Biochemist: The target is a helix-turn-helix domain protein from Planctomycetia, and the binder is a nanobody, numbered sequentially along its chain.

Target sequence: MTPTRPRRPILADPASTRPAIPPEAPHGIEPMLSIADLARVLAVSRRLIERERAAGRLPRPDLQMGRCPRWRAETIRRWIETGGRA

Starting nanobody: QVQLQQSGGGLVQAGGSLRLSCAASGRTSSVNVVGWFRQAPGKEREFVGGIYILIDFITYADSVRGRFTISRDDAKATVYLQMNSLKPEDTAVYYCATKLRGGYRLRVENFSIWGQGTQVTVSS

Computed backbone of the complex, before any changes:
């Protein structure tokens, strides 16, 4: 539960205009996007992201932590550029 | 719960520049993707460019790449389309859009919230 998440209006609050990607962890692990992060960055429901993944239409995760897939933002940018272009 | 108000546009000579604005109001924290589209008379609405705000990724249609630039002002909850080196074929009504439904691709049918449109006319 994250009761403070609605507190960050991205466009109206300069203090919260930063990307969804968390800062680099102290152990040198590159920040990764979860399924929930993808839903936020793509502005769609989590259900839609999960449906697209089951259908094989998302890029392969860069990391699989058990049942928790993770994507680098760079992977998502490349995928959008190649698959989402008009 | 989100509204988009467009401004800018007008008449300009070929080679000129214009900046369009797309100001969001209401629940602006949910505006994470904005697309720009245009519709010339007798033609279908076509993609111009878009921004995925949370990953700071901007993409353009090939016909405008290098001439148009998308930017934003988060304090004003506004996304801009800077149009340079305008050509007569850029004449169209320009629309901004947000709130993807049914798909994550920047296609007309996937956006559910639209600005009211602004006319851009480029004369020879």
């Amino acid at each position: 539960m994250t009761p403070t998440r609605p507190r960050r209006p991205i466009l109206a609050d300069p203090a919260s205009t930063r990307p969804a990607i968390p800062p680099e962890a102290p152990h040198g692990i590159e920040p990764m996007l979860s399924i929930a992060d993808l839903a936020r960055v793509l502005a769609v429901s989590r259900r839609l992201i999960e449906r697209e993944r089951a259908a094989g239409r998302l890029p392969r995760p860069d990391l699989q932590m058990g049942r928790c897939p993770r994507w680098r933002a760079e992977t998502i940018r490349r995928w959008i550029e190649t698959g989402g272009r008009a | 719960q989100v509204q988009l108000q467009q401004s800018g546009g007008g008449l300009v000579q070929a080679g000129g520049s214009l900046r369009l604005s797309c100001a969001a109001s209401g629940r602006t924290s949910s505006v994470n993707v904005v697309g720009w589209f245009r519709q010339a008379p007798g033609k279908e609405r076509e993609f111009v460019g878009g921004i995925y705000i949370l990953i700071d990724f901007i993409t353009y249609a090939d016909s405008v790449r290098g001439r148009f630039t998308i930017s934003r002002d988060d304090a004003k909850a506004t996304v801009y389309l800077q149009m340079n080196s305008l050509k007569p074929e850029d004449t169209a009504v320009y629309y901004c859009a947000t709130k993807l439904r049914g798909g994550y691709r920047l296609r007309v049918e996937n956006f559910s919230i639209w600005g009211q449109g602004t006319q851009v006319t480029v004369s020879s």

How does it sit?

Structural biologist: Every structure we discuss, and every gain or loss, is a computed estimate rather than a measurement. CDR2 covers a largely hydrophobic helical surface. Its Tyr52 lies against target Leu42 and Ile80, Leu54 against a patch including Arg40 and Val41, and Phe57 against Arg77, Ile80 and Glu81. Binder Ile55 touches target Val41 and makes a backbone hydrogen bond to Arg77.

In CDR1, Asn32 hydrogen-bonds to the target's Arg40 backbone and Val33 meets Ala43. In CDR3, Tyr104 rests on target Leu42, Glu52 and Trp79. Binder Ile53, Asp74 and Ala77 gather around Leu11, in a target loop.

Biochemist: What happens with L100E/G103Y/Y104W/L106H in CDR3?

Structural biologist: That design is expected to be a stronger binder and becomes the running best. Binder Trp104 keeps the tyrosine's partners and adds target Val44, Leu48, Ile49 and Leu58, plausibly because its larger ring covers more hydrophobic surface. Where glycine made little contact, binder Tyr103 meets target Leu48 and hydrogen-bonds to Glu52. The nanobody's Glu100 and His106 only graze the target.

The pose shifts, bringing binder Thr59 and Arg65 to target Glu81 and binder Lys99 to Ala43, while loosening the hold on Leu11. With four replacements together, none can take the credit alone.

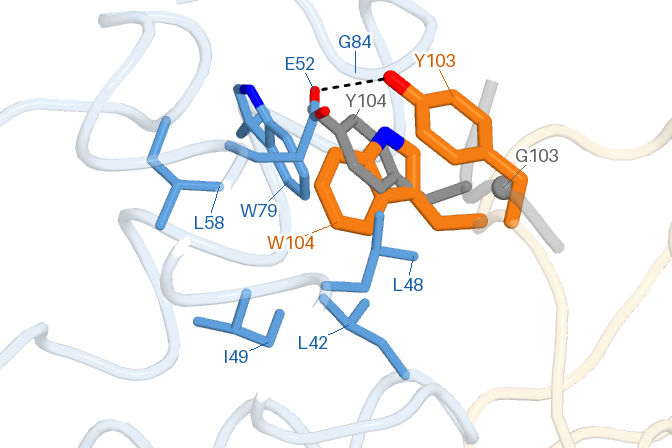
Y104W and G103Y near target Leu42, Leu48, Glu52 and Trp79, with old side chains gray, new ones orange and target residues blue. Here and below, any dashes link polar atoms that lie close in one sampled model; the text goes by what most predictions agree on, which may be fewer bonds.

Biochemist: And L54F, in CDR2?

Structural biologist: It is predicted to diminish binding sharply. Binder Leu54 sits against target Arg40 and Val41, but with phenylalanine no reliable complex emerges. Both side chains are hydrophobic, so I infer that shape matters here and a flat ring fits poorly.

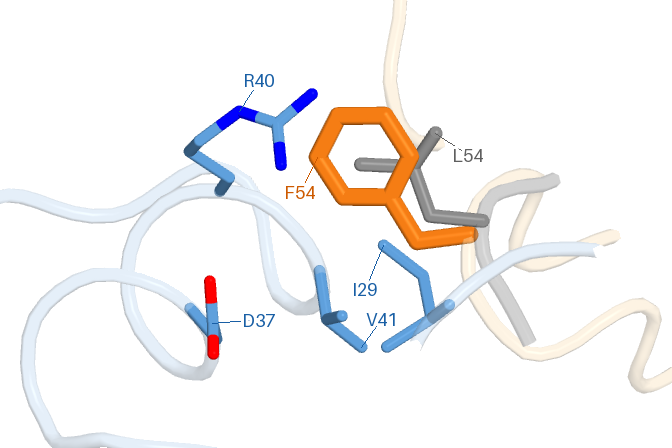
L54F overlaid on the earlier pose, near target Arg40 and Val41.

Biochemist: How does Y52R/I55V/R101H/Y103M fare?

Structural biologist: It is far inferior by the score, and its placement is uncertain. Arginine puts a charge where binder Tyr52 covered target Leu42 and Ile80, and valine shortens binder Ile55 beside target Val41 and Ala73. Methionine cannot repeat Tyr103's hydrogen bond to target Glu52, while binder Arg101 had little contact to lose. Burying a charge looks costly, but the causes cannot be separated.

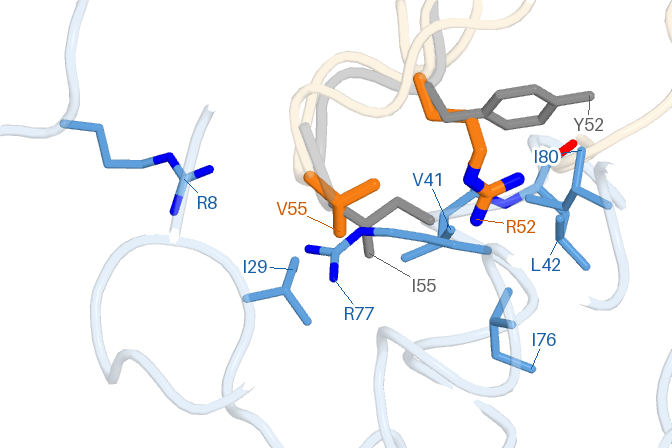
I55V and Y52R overlaid on the earlier pose, near target Val41, Leu42 and Ile80.

Biochemist: What about V33A/I55L?

Structural biologist: The pair is expected to reduce affinity. Binder Val33 lay against target Leu42 and Ala43, whereas alanine only brushes Ala43. Binder Leu55 keeps target Val41 and the backbone bond to Arg77 but loses Ala73. The pose moves, and the salt bridge from binder Arg65 to target Glu81 goes too. The original branched side chains probably fill these spaces better.

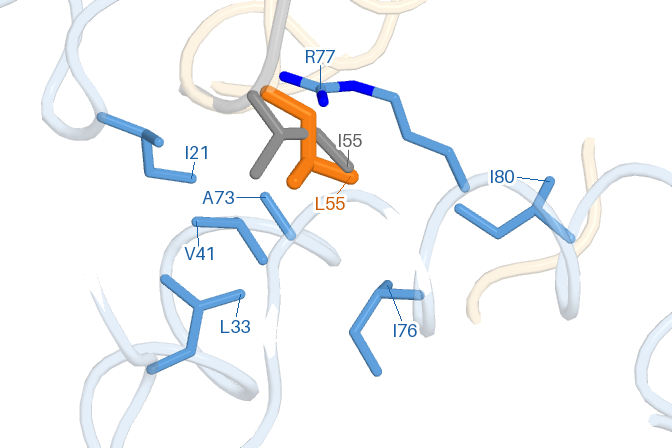
I55L near target Val41, Ala73 and Arg77, with the old binder overlaid on the new pose.

Biochemist: Suppose the replacements are L54F/R101N.

Structural biologist: That is expected to be a much weaker binder, with no dependable pose. Binder Arg101 only skimmed target Ala43 and Ser45. Phenylalanine at binder position 54 produces a similar loss by itself, so it is enough to explain this one.

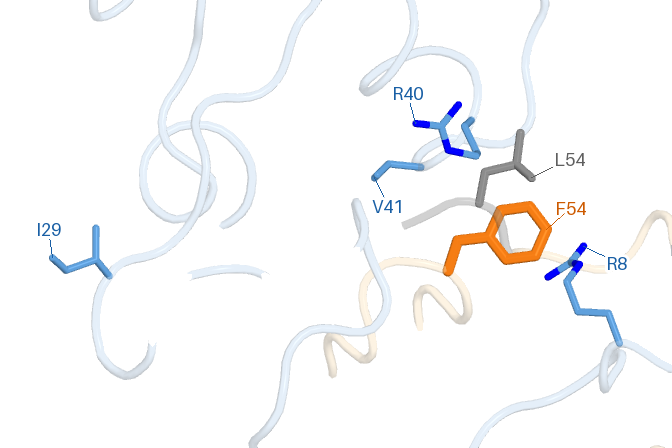
L54F beside target Arg8, Ile29, Arg40 and Val41.

Biochemist: What does K99W do, at the base of CDR3?

Structural biologist: It is predicted to diminish binding greatly. Binder Lys99 rests on Ala43, in the target loop following Leu42, and the tryptophan variant cannot be placed with confidence. A slender, flexible chain may fit where a rigid double ring cannot.

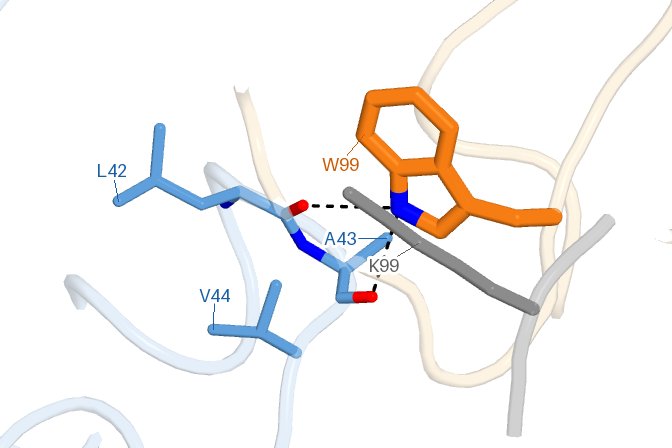
K99W beside target Leu42, Ala43 and Val44.

Biochemist: And Y52V/F57E?

Structural biologist: By the score it is far inferior, and the binding mode is unresolved. The two original binder rings flank target Ile80. Valine offers less reach toward target Leu42, and glutamate brings a negative charge toward target Glu81. Either lost packing or repulsion could be responsible.

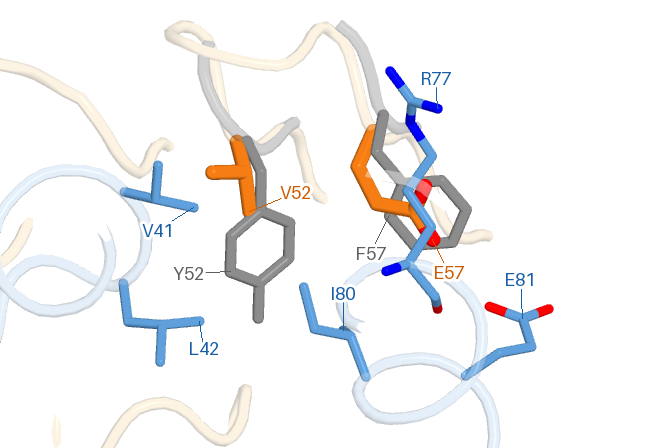
F57E and Y52V overlaid on the earlier pose, near target Leu42, Arg77, Ile80 and Glu81.

Biochemist: Where does L54A/H106S come out?

Structural biologist: It is expected to reduce affinity severely, leaving no trustworthy arrangement. Binder His106 only grazed target Ile80, so I suspect the loss of Leu54's bulk against target Arg40 and Val41. That would fit a site that needs filling with the proper shape, although this round does not isolate it.

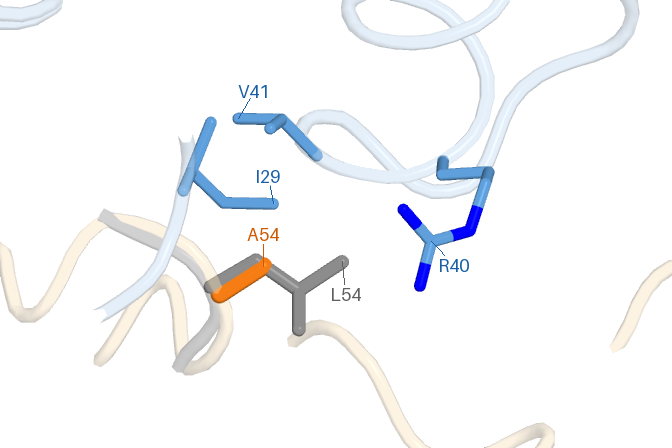
L54A overlaid on the earlier pose, near target Ile29, Arg40 and Val41.

Biochemist: What is the result of V33Y in CDR1?

Structural biologist: A much weaker binder is expected. Binder Val33 fits against target Leu42 and Ala43, and with tyrosine the complex becomes uncertain. Taken with the alanine variant, this suggests a space suited to a compact, branched side chain.

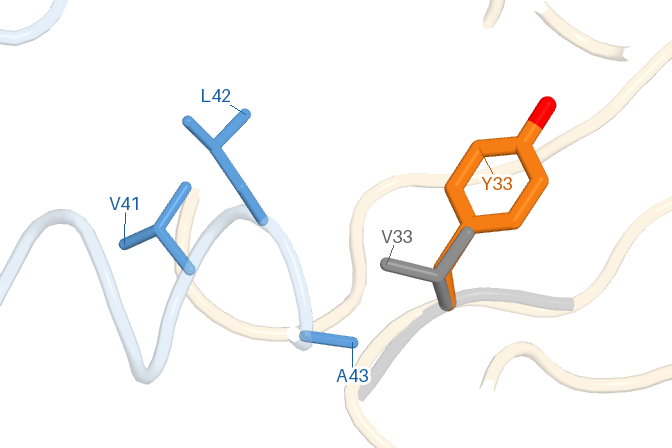
V33Y overlaid on the earlier pose, near target Val41, Leu42 and Ala43.

Biochemist: How about K99D?

Structural biologist: It is far inferior by the score, again without a credible pose. Aspartate shortens the chain that met target Ala43 and reverses its charge. Binder Lys99 has no salt bridge to the target, so the contacts do not fully explain why both aspartate and tryptophan cost so much.

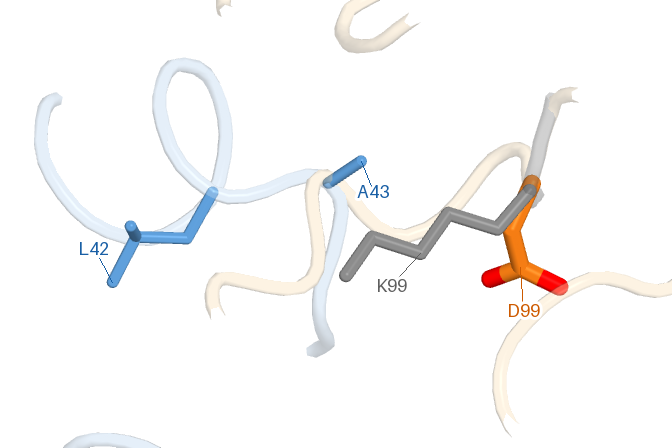
K99D overlaid on the earlier pose, near target Leu42 and Ala43.

Biochemist: What follows from Y52N/H106N?

Structural biologist: This round is predicted to diminish binding heavily, and no convincing complex forms. Small, polar asparagine seems a poor substitute for binder Tyr52 over target Leu42 and Ile80. The replacement of binder His106, with its light touch on Ile80, may also contribute.

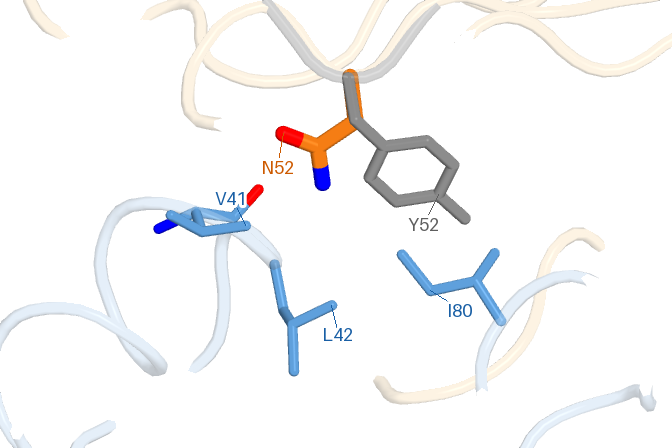
Y52N overlaid on the earlier pose, near target Val41, Leu42 and Ile80.

Biochemist: And V33Y/Y52F?

Structural biologist: It is expected to be a far weaker binder, with no settled pose. Phenylalanine retains the ring that covered target Leu42 and Ile80, but V33Y alone already causes a large loss. We cannot tell whether binder Tyr52 needs its hydroxyl.

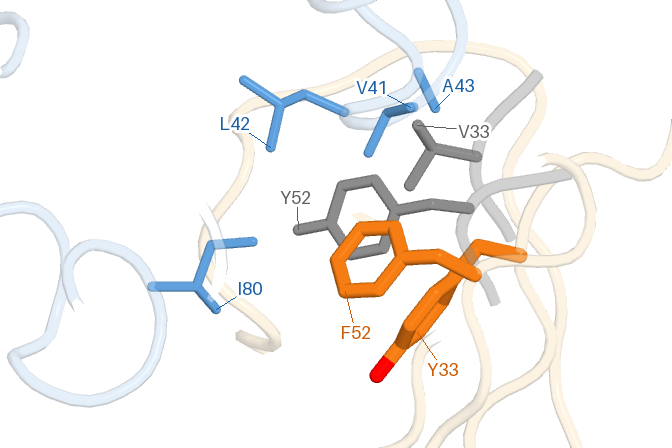
Y52F and V33Y beside target Val41, Leu42, Ala43 and Ile80.

Biochemist: What does Y103G give, restoring the starting residue?

Structural biologist: It is expected to enhance affinity, and becomes the running best. Glycine gives up the tyrosine's packing and its hydrogen bond to target Glu52, and binder Trp104 leaves target Val44 and Leu48. In exchange, binder Asp74 and Ala77 settle on target Leu11, and Asp74 forms a backbone hydrogen bond with Ala12. Binder Arg105 also moves away from the like-charged target Arg85.

Glycine may let CDR3 adopt a shape that seats the whole nanobody better. A side chain can make attractive contacts and still be a net cost.

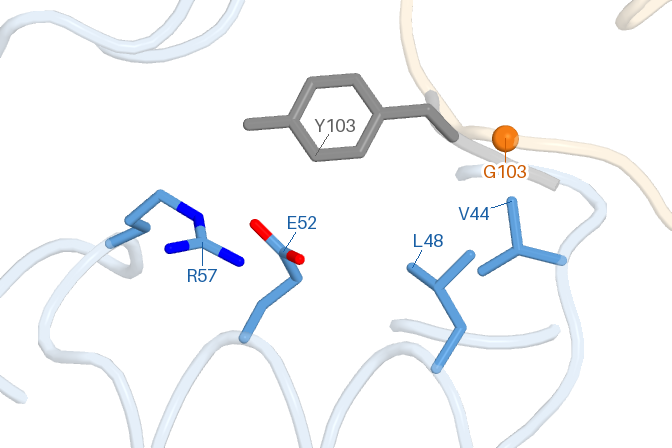
Y103G beside target Val44, Leu48, Glu52 and Arg57.

Biochemist: From there, what about S30I/W104G?

Structural biologist: That is inferior by the score. Binder position 30 has no lasting target contact with either side chain. Binder Trp104 lay against target Leu42, Trp79, Gly83 and Gly84, whereas glycine just brushes Val44 and Leu48. The pose shifts and binder Asp74 loses target Leu11. Removing the large ring is the likelier cause.

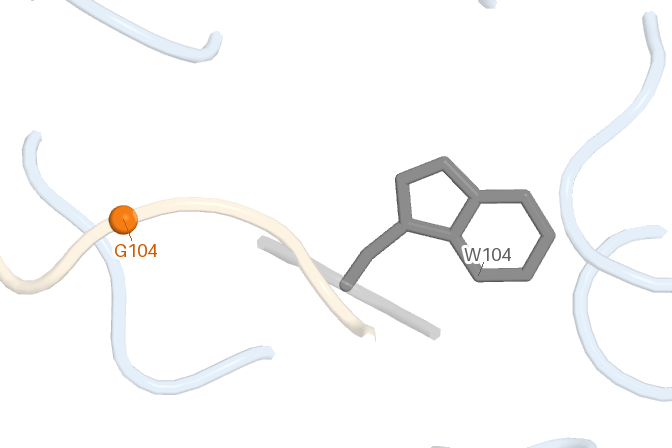
W104G, with the old binder overlaid on the new pose and no target residue close enough to draw.

Biochemist: How does F57H/E100L compare?

Structural biologist: It is predicted to boost binding, and is carried forward as the running best. Binder His57 preserves phenylalanine's contacts with target Arg77, Ile80 and Glu81 and adds a hydrogen bond to Glu81. A polar ring plausibly suits this partly charged surface. Binder position 100 returns to leucine and still only grazes target Ala43, though it may share the credit. The gain comes despite binder Asp74 losing its bond to target Ala12 and binder Ala77 leaving Leu11.

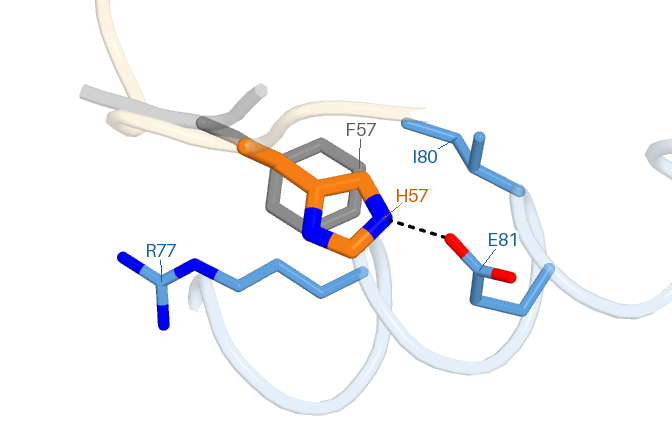
F57H beside target Arg77, Ile80 and Glu81.

Biochemist: And S29H/R101T/G102V/G103E?

Structural biologist: It is expected to reduce affinity greatly, which the contacts do not explain. Binder His29 gains packing on target Ala12, Thr101 keeps arginine's contacts with target Val44 and Ser45, and Thr59 gains a hydrogen bond to target Glu81. Binder Val102 and Glu103 touch as lightly as the glycines did. Losing both glycines might strain CDR3, consistent with glycine outperforming tyrosine at position 103.

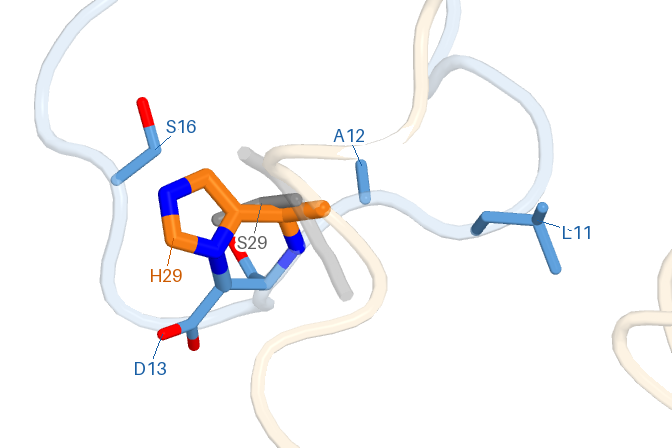
S29H beside target Leu11, Ala12, Asp13 and Ser16.

Biochemist: Which design is the best overall?

Structural biologist: The one from the F57H/E100L round. It differs from the start by F57H/Y104W/L106H, is far superior to it by the score, and has a confidently modelled interface.

Final nanobody: QVQLQQSGGGLVQAGGSLRLSCAASGRTSSVNVVGWFRQAPGKEREFVGGIYILIDHITYADSVRGRFTISRDDAKATVYLQMNSLKPEDTAVYYCATKLRGGWRHRVENFSIWGQGTQVTVSS

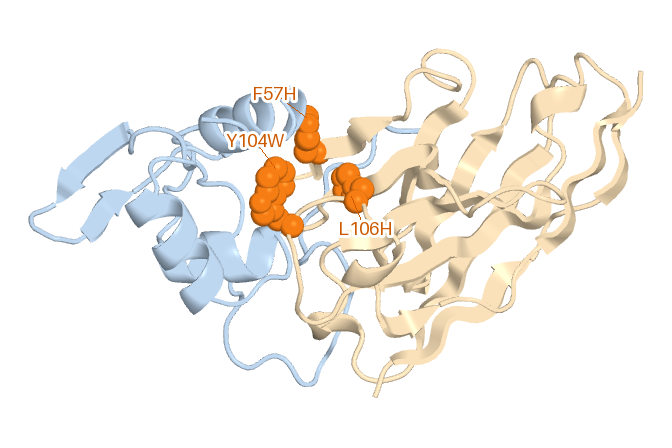
The final complex, with the target pale blue, the binder pale orange and side chains that differ from the start as orange spheres.

Biochemist: So what does this target want from a binder?

Structural biologist: The predictions favor close-fitting coverage of target Val41, Leu42, Ala43 and Ile80. On the binder, that means compact Val33, aliphatic Leu54 and Ile55, and the ring of Tyr52, although position 52 was never varied alone. They favor slender Lys99 against target Ala43, and a ring at binder position 57 that can hydrogen-bond to target Glu81, as histidine does. In CDR3, they favor glycine at 103, perhaps also at 102, and a large aromatic at 104, which finally rests on target Gly83 and Gly84.

They disfavor tyrosine at binder position 33, phenylalanine at 54, and tryptophan or aspartate at 99. Less certainly, they argue against shrinking binder residues 33, 52, 54 or 104, putting a charge at 52, or placing an acid at 57 opposite target Glu81.